Reshaping a nanobody against a surface-adhesin E family protein

One glutamate, on a loop of a surface-adhesin E family protein from Noviherbaspirillum humi, met the starting nanobody through backbone hydrogen bonding, packing and a salt bridge all at once. Nearby, the target's strands offered a patch of hydrophobic side chains.

Target sequence: MKKALLPNEKLLLIAVFATAPAWASWTQVATHDAADVYVDLATVESVGNSKQLWMLANFKERGQGGELSLRSHIEIDCSQHATRQLKGFGHDEAMGKGQMMFSVFKPGDWKEIEGTTGDAVMKVVCSS

Starting nanobody: DVQLVESGGGVVQPGGSLRLSCVASGYIFGFYSMGWYRQAPGKEREKVAHISRTGKTDYADSAKGRFTISRDESKNTVYLQMNSLRPEDTAAYYCRAIDILLEDSYWGQGTLVTVSS

Backbone model:
Amino acid sequence: MKKALLPNEKLLLIAVFATAPAWASWTQVATHDAADVYVDLATVESVGNSKQLWMLANFKERGQGGELSLRSHIEIDCSQHATRQLKGFGHDEAMGKGQMMFSVFKPGDWKEIEGTTGDAVMKVVCSS
Amino acid sequence: DVQLVESGGGVVQPGGSLRLSCVASGYIFGFYSMGWYRQAPGKEREKVAHISRTGKTDYADSAKGRFTISRDESKNTVYLQMNSLRPEDTAAYYCRAIDILLEDSYWGQGTLVTVSS
């Protein structure tokens, strides 16, 4: 009775557990002609009276900068209905993967949110 | 922040040409699509031309065959080449940047084009 399958059955279960995708933190908040737009809800943090988070745009077509995706660190003032980009990156693969093709590190000025994508982000991030 | 400054407007005879420039502060290519709009006195602002992040262009019927939108990434600049100008092209011309991530718009102050005999 030396062929008990205790370790092998547990090892098979452990291998199944090890396949969970790491990118599951992205939540889609919009789709439009140019891109699918995501937020990383795990990165939402309160900074003073604002929220900061990472957003991502996935493209179907490569841009002239070589990019198939954008990542942006965004600040949202929920009370003023406004946003700004703190920094951003263009990547040559989907979902923020591959090489970084370009970057912006200069924080932008506050801009009132005018579009439906920005409204969708506020609903998820500013939840009240 | 994206600030847009238009230049190149002026007074020109019918059949003449002008090239408008829109210089952006900060890197815009990849994060924005760009367009040119115009507004004649007493009229609504209307699209003239658009260029996407992939370089695809689109034109209003009134501009097709006469106007060309282009961009120069190294100068962070978008152009509108206007040929065969007509009196009905007289308007203030505005540059627009459209944020791809949030779909918000940024507008320049405008540059005036007058086509008169």

All structures and binding changes here came from computer prediction, not measurement. Numbering is sequential along each chain, and every substitution was in the binder.

As far as predicted binding went, p.Thr54Leu was severely detrimental. Thr54 in the binder's CDR2 had packed against that glutamate, target Glu61, and with leucine no reliable pose emerged. A larger, greasier side chain may fit poorly beside this polar loop.

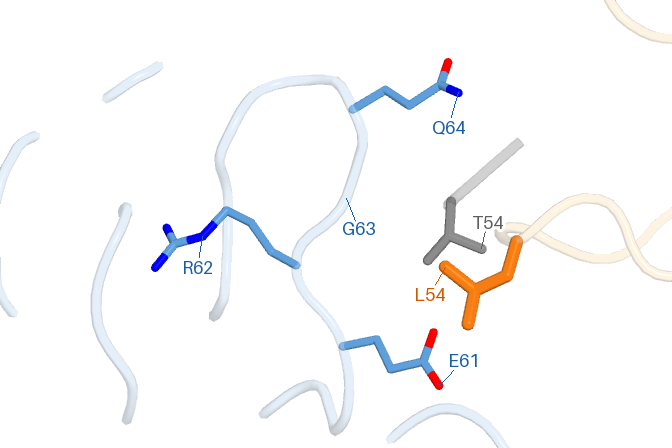
The p.Thr54Leu site by target Glu61 and Gln64, with the old side chain gray, the new one orange and target residues blue. These views use one predicted model apiece and draw its polar contacts as dashes; some don't hold up in repeat predictions, and the text doesn't count them.

Variant p.Asp104Ile, in CDR3, was predicted to preserve affinity. The aspartate had hydrogen-bonded to the backbone of target Glu114 and Gly115, while sitting near Glu114's like charge. Isoleucine packed on target Lys111 instead. Lost bonds may have balanced relief from repulsion, and the starting design remained the running best.

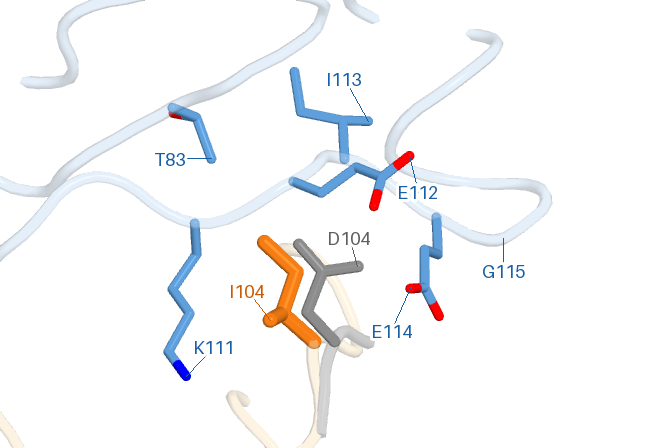
The p.Asp104Ile site with target Lys111, Glu114 and Gly115.

The expected effect of p.Ile100Leu+p.Asp104Val+p.Tyr106Asn on affinity was beneficial. In CDR3, Leu100 kept the backbone bond to target His32 and the packing on Phe59, and also reached Leu70. Val104 replaced the acid with packing on target Lys111, while Asn106 hydrogen-bonded to that lysine where tyrosine had leaned against it. No one substitution could be credited, and all were carried forward as the running best.

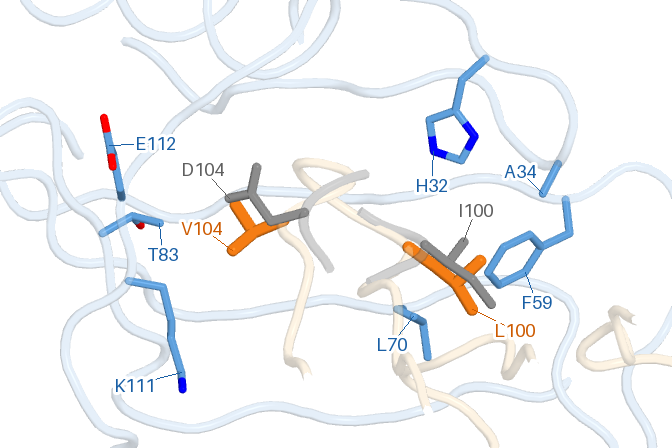
The p.Ile100Leu and p.Asp104Val sites with target His32, Phe59, Leu70 and Lys111.

The computed verdict on p.Phe31Val+p.Leu101Met+p.Glu103Tyr was reduced binding. Phe31 in CDR1 had covered a largely hydrophobic patch including target Leu70, Phe89, Phe102 and Val104, whereas valine made no lasting contact. In CDR3, Met101 extended leucine's packing to target Leu70 and Ser72, but Tyr103 lacked the hydrogen bond to target Thr117. The pose shifted, plausibly because the aromatic anchor was gone.

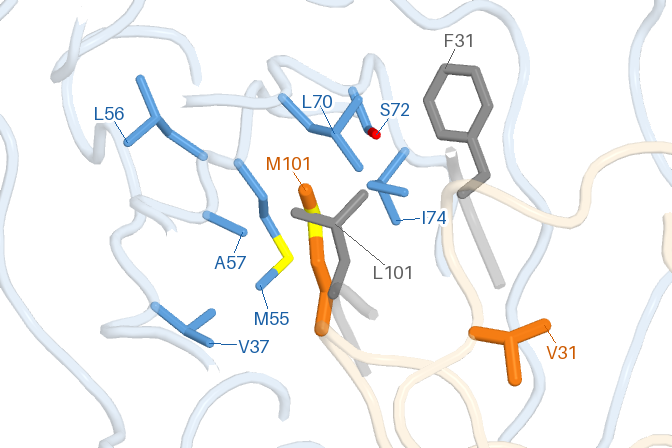
The p.Leu101Met and p.Phe31Val sites with target Met55, Leu70 and Ser72.

The p.Gly30Leu+p.Phe31Ile+p.Glu103Pro variant was modelled to engage the target far less strongly than the running best did. Neither Leu30 nor Ile31 held a steady contact, leaving phenylalanine's packing unreplaced. Pro103 made a backbone bond with target Glu114 but could not supply glutamate's hydrogen bond to Thr117. Hydrophobicity alone seemed insufficient at binder position 31, though the other substitutions clouded that reading.

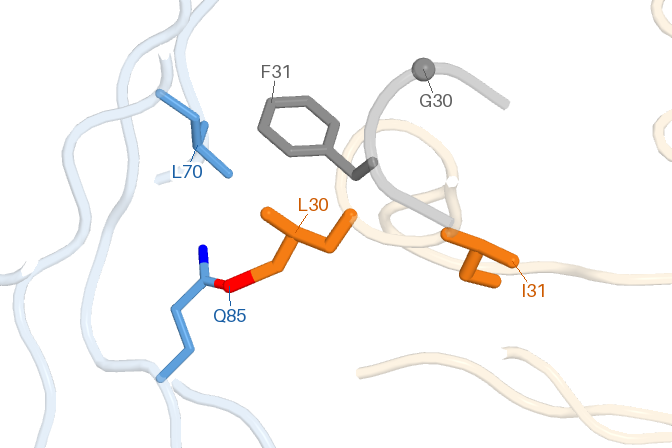
The p.Phe31Ile and p.Gly30Leu sites near target Leu70 and Gln85, with the old binder laid onto the new pose.

For predicted binding, p.Phe29His+p.Arg53Trp+p.Thr54Lys was strongly detrimental. Arg53 in CDR2 had made backbone bonds with target Glu61, Gln64 and Glu67, plus a salt bridge to Glu67. Tryptophan merely packed on target Ala34 and Glu61, and His29 loosened CDR1's contact with target Gln64. Although Lys54 formed a salt bridge to target Glu61, the binder moved and Phe31 lost part of its patch.

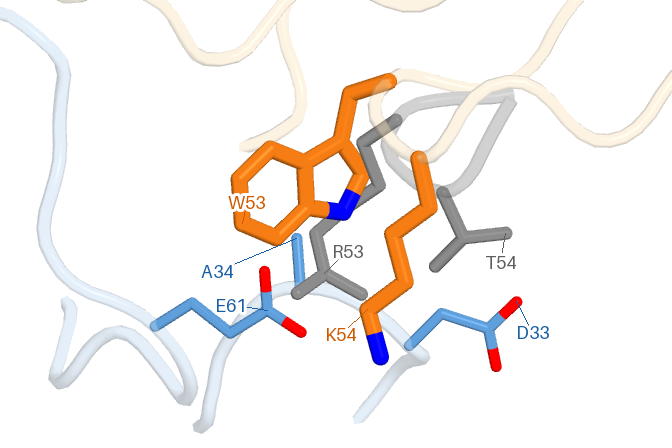
The p.Arg53Trp and p.Thr54Lys sites by target Ala34 and Glu61, with the old binder laid onto the new pose.

Variant p.Phe29Asn+p.Gly55Gln+p.Leu101Ser was predicted to lower affinity sharply. The binder's Leu101 had rested on the strand formed by target Met55, Leu56 and Ala57, which the small, polar serine only grazed at Met55. Asn29 lost the packing on target Gln64 and Gly65, and Gln55 found no stable partner. The pose slid, perhaps for want of hydrophobic support.

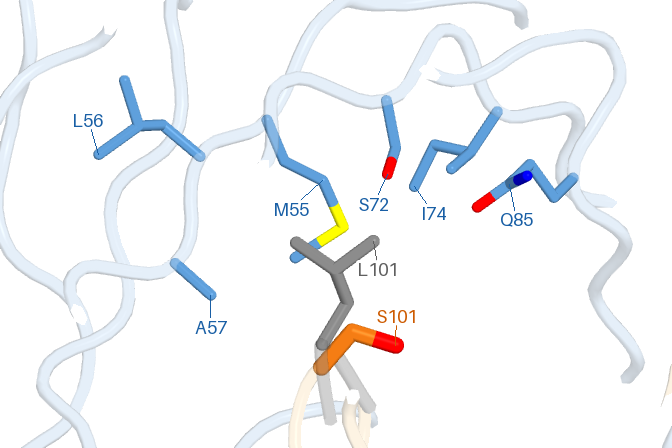
The p.Leu101Ser site with target Met55, Leu56 and Ala57.

The expected effect of p.Gly30Ala was detrimental to affinity. The added methyl in CDR1 packed on target Phe102, which glycine had only brushed. However, binder Phe31 lost target Phe89, and CDR2 lost its backbone bond with target Gln64 and Thr54's packing on Glu61. This position may need glycine's small size or backbone freedom.

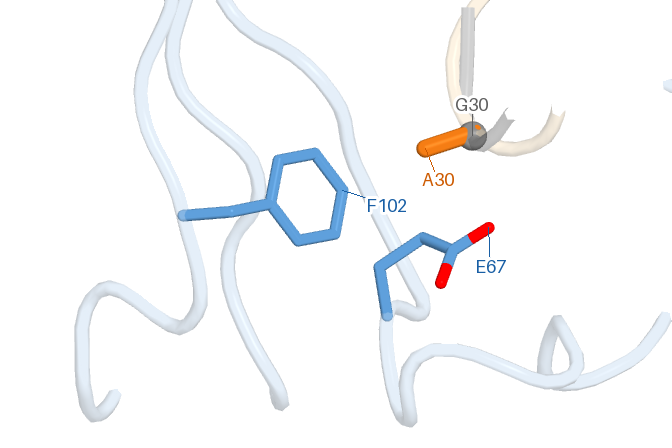
The p.Gly30Ala site with target Glu67 and Phe102.

The computed verdict on p.Arg53Ile+p.Gly55Asp+p.Lys56Ile was greatly reduced binding. No dependable pose remained to inspect. The isoleucines removed CDR2's salt bridges, from Arg53 to target Glu67 and from Lys56 to target Glu61, while aspartate added negative charge. That combination probably suited an acidic loop poorly.

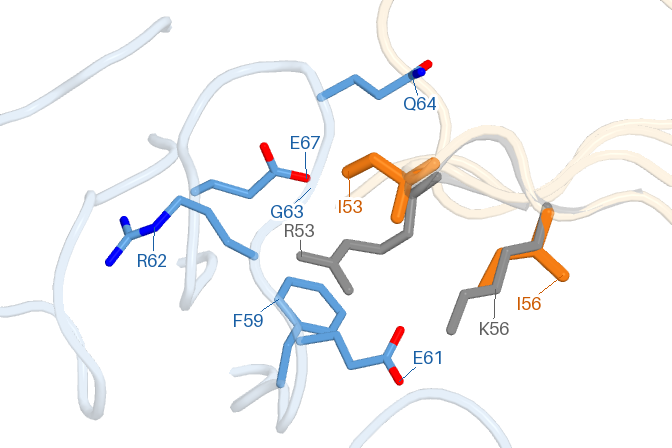
The p.Arg53Ile and p.Lys56Ile sites by target Glu61 and Glu67, with the variant laid onto the earlier design's pose.

The p.Arg53His variant was modelled to engage the target more strongly than the running best did. Histidine gave up the bonds to target Glu67, but kept the backbone bonds with Glu61 and Gln64 and the packing on Phe59, adding Gly63. In CDR3, Leu101 gained target Ser72 and Val104 gained target Ile113. A compact polar ring may have let the binder seat better, and this became the running best.

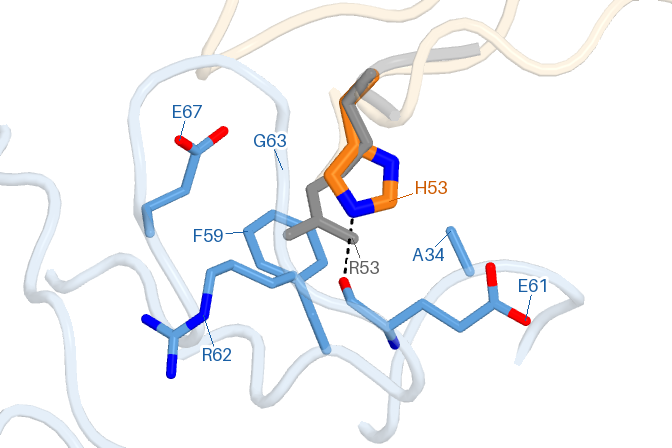
The p.Arg53His site with target Phe59, Glu61, Gly63 and Glu67.

In terms of predicted binding, p.Gly55Asp+p.Glu103Asp+p.Asn106Thr was highly detrimental. Asp103 kept the charge but, one carbon shorter, lost the packing on target His32 and the hydrogen bond to Thr117. Thr106 hydrogen-bonded to target Lys111. Asp55 pressed on target Gln64, while binder His53 and Arg71 lost hydrogen bonds to that loop. Either aspartate could have contributed.

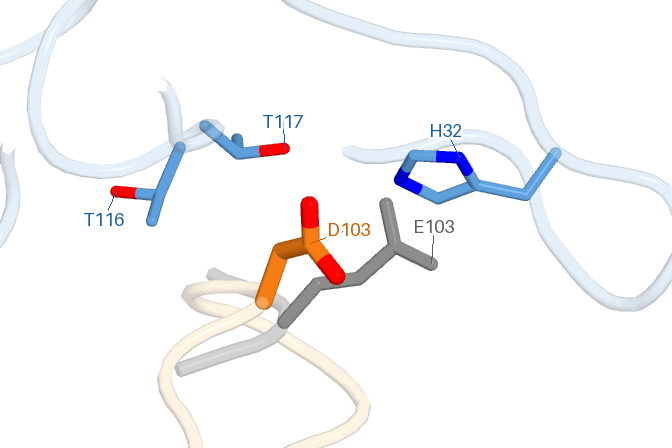
The p.Glu103Asp site with target His32, Thr116 and Thr117.

Variant p.Thr54Ile+p.Gly55Asp+p.Val104Ile was predicted to lower affinity. Ile54 still packed on target Glu61 and added a backbone bond to Gln64, which Asp55 also touched. Yet binder His53 lost target Glu61 and Gly63, suggesting that its larger neighbours disturbed it. Ile104 retained target Lys111 and Ile113 but lost Thr83.

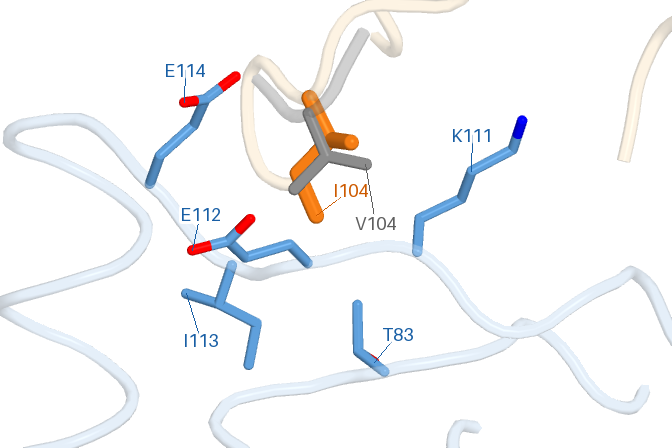
The p.Val104Ile site with target Thr83, Lys111 and Ile113.

The expected effect of p.Glu103His on affinity was detrimental. Histidine in CDR3 preserved the packing on target His32 and Thr117 but dropped the hydrogen bond to Thr117. With little else changed, that bond, or the charge behind it, seemed to matter.

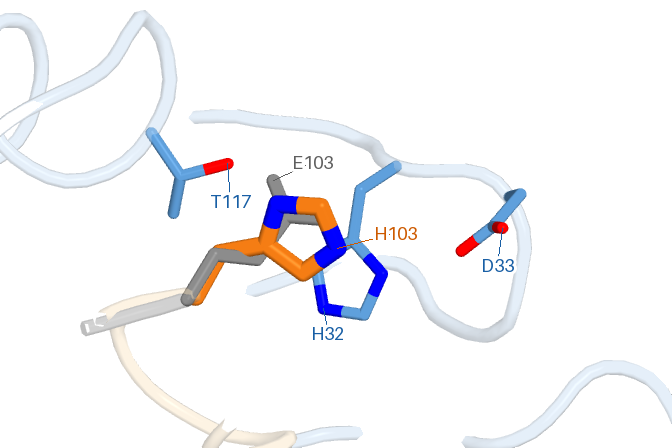
The p.Glu103His site with target His32 and Thr117.

The computed verdict on p.Ile28Glu+p.Phe31Trp+p.His53Tyr was much weaker binding. In CDR1, the charged Glu28 lost isoleucine's packing on target Phe102 and Val104, and Trp31 held no steady contact despite being aromatic. Tyr53 packed on target Ala34 without histidine's bonds to the loop. The pose shifted, possibly because the larger rings did not fit.

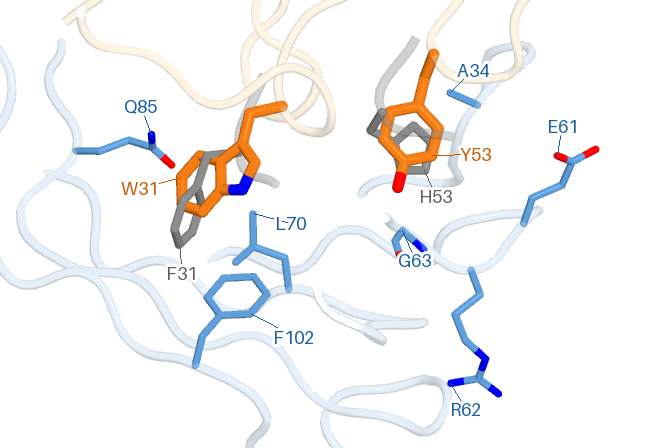
The p.Phe31Trp and p.His53Tyr sites with target Ala34, Glu61, Leu70 and Phe102.

The p.Leu101Asn variant was modelled to engage the target far less strongly than the running best did. Asparagine still touched target Met55 and hydrogen-bonded to Ser72, but lost Leu56. The new bond probably could not repay the cost of placing a polar amide on a mostly hydrophobic surface.

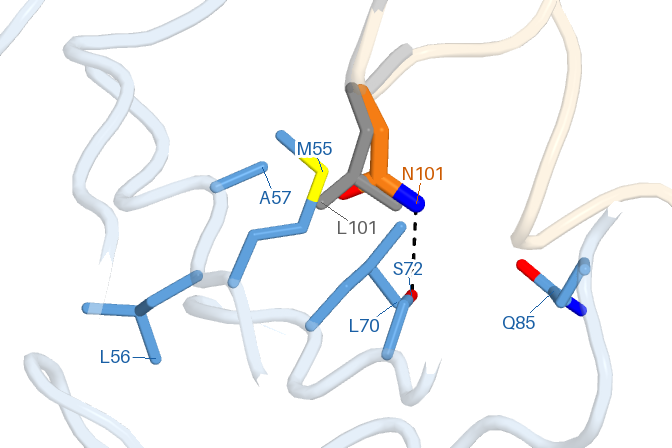
The p.Leu101Asn site with target Met55, Leu56 and Ser72.

The best design overall was p.Arg53His+p.Ile100Leu+p.Asp104Val+p.Tyr106Asn, which had a confidently modelled interface and was predicted to bind better than the start.

Final nanobody: DVQLVESGGGVVQPGGSLRLSCVASGYIFGFYSMGWYRQAPGKEREKVAHISHTGKTDYADSAKGRFTISRDESKNTVYLQMNSLRPEDTAAYYCRAIDLLLEVSNWGQGTLVTVSS

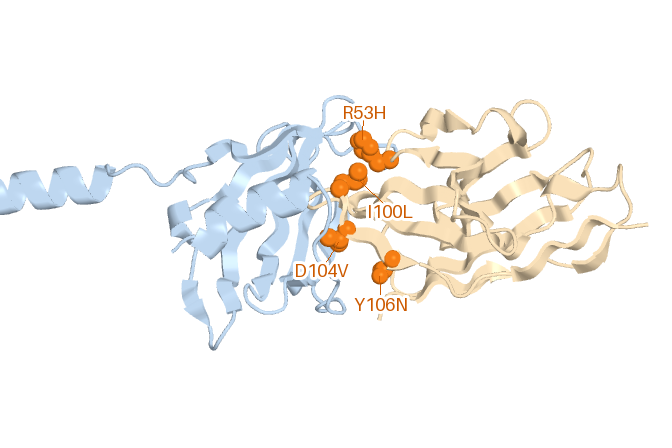
The final complex, with the target pale blue, the binder pale orange and side chains that differ from the start as orange spheres.

The predictions favored hydrophobic cover for the target's strands, from binder Ile28, Phe31 and the leucines at 100 to 102. The clearest evidence was at 101, where a polar replacement alone was very costly. Every variant replacing Phe31 also fared worse, though always alongside other substitutions. Elsewhere in CDR3, the predictions favored Glu103 reaching target Thr117, and accommodated Val104 and Asn106 against target Lys111.

At the target's Glu61 loop, they favored compact, polar His53 and small Thr54, with Lys56 supplying a salt bridge and framework Arg71 bonding to target Gln64. They argued against enlarging binder Gly30 or Thr54 and, less directly, against replacing Gly55 or putting bulkier rings at 31 or 53. A new contact was often not enough when a variant gave up the packing or hydrogen bonds already in place.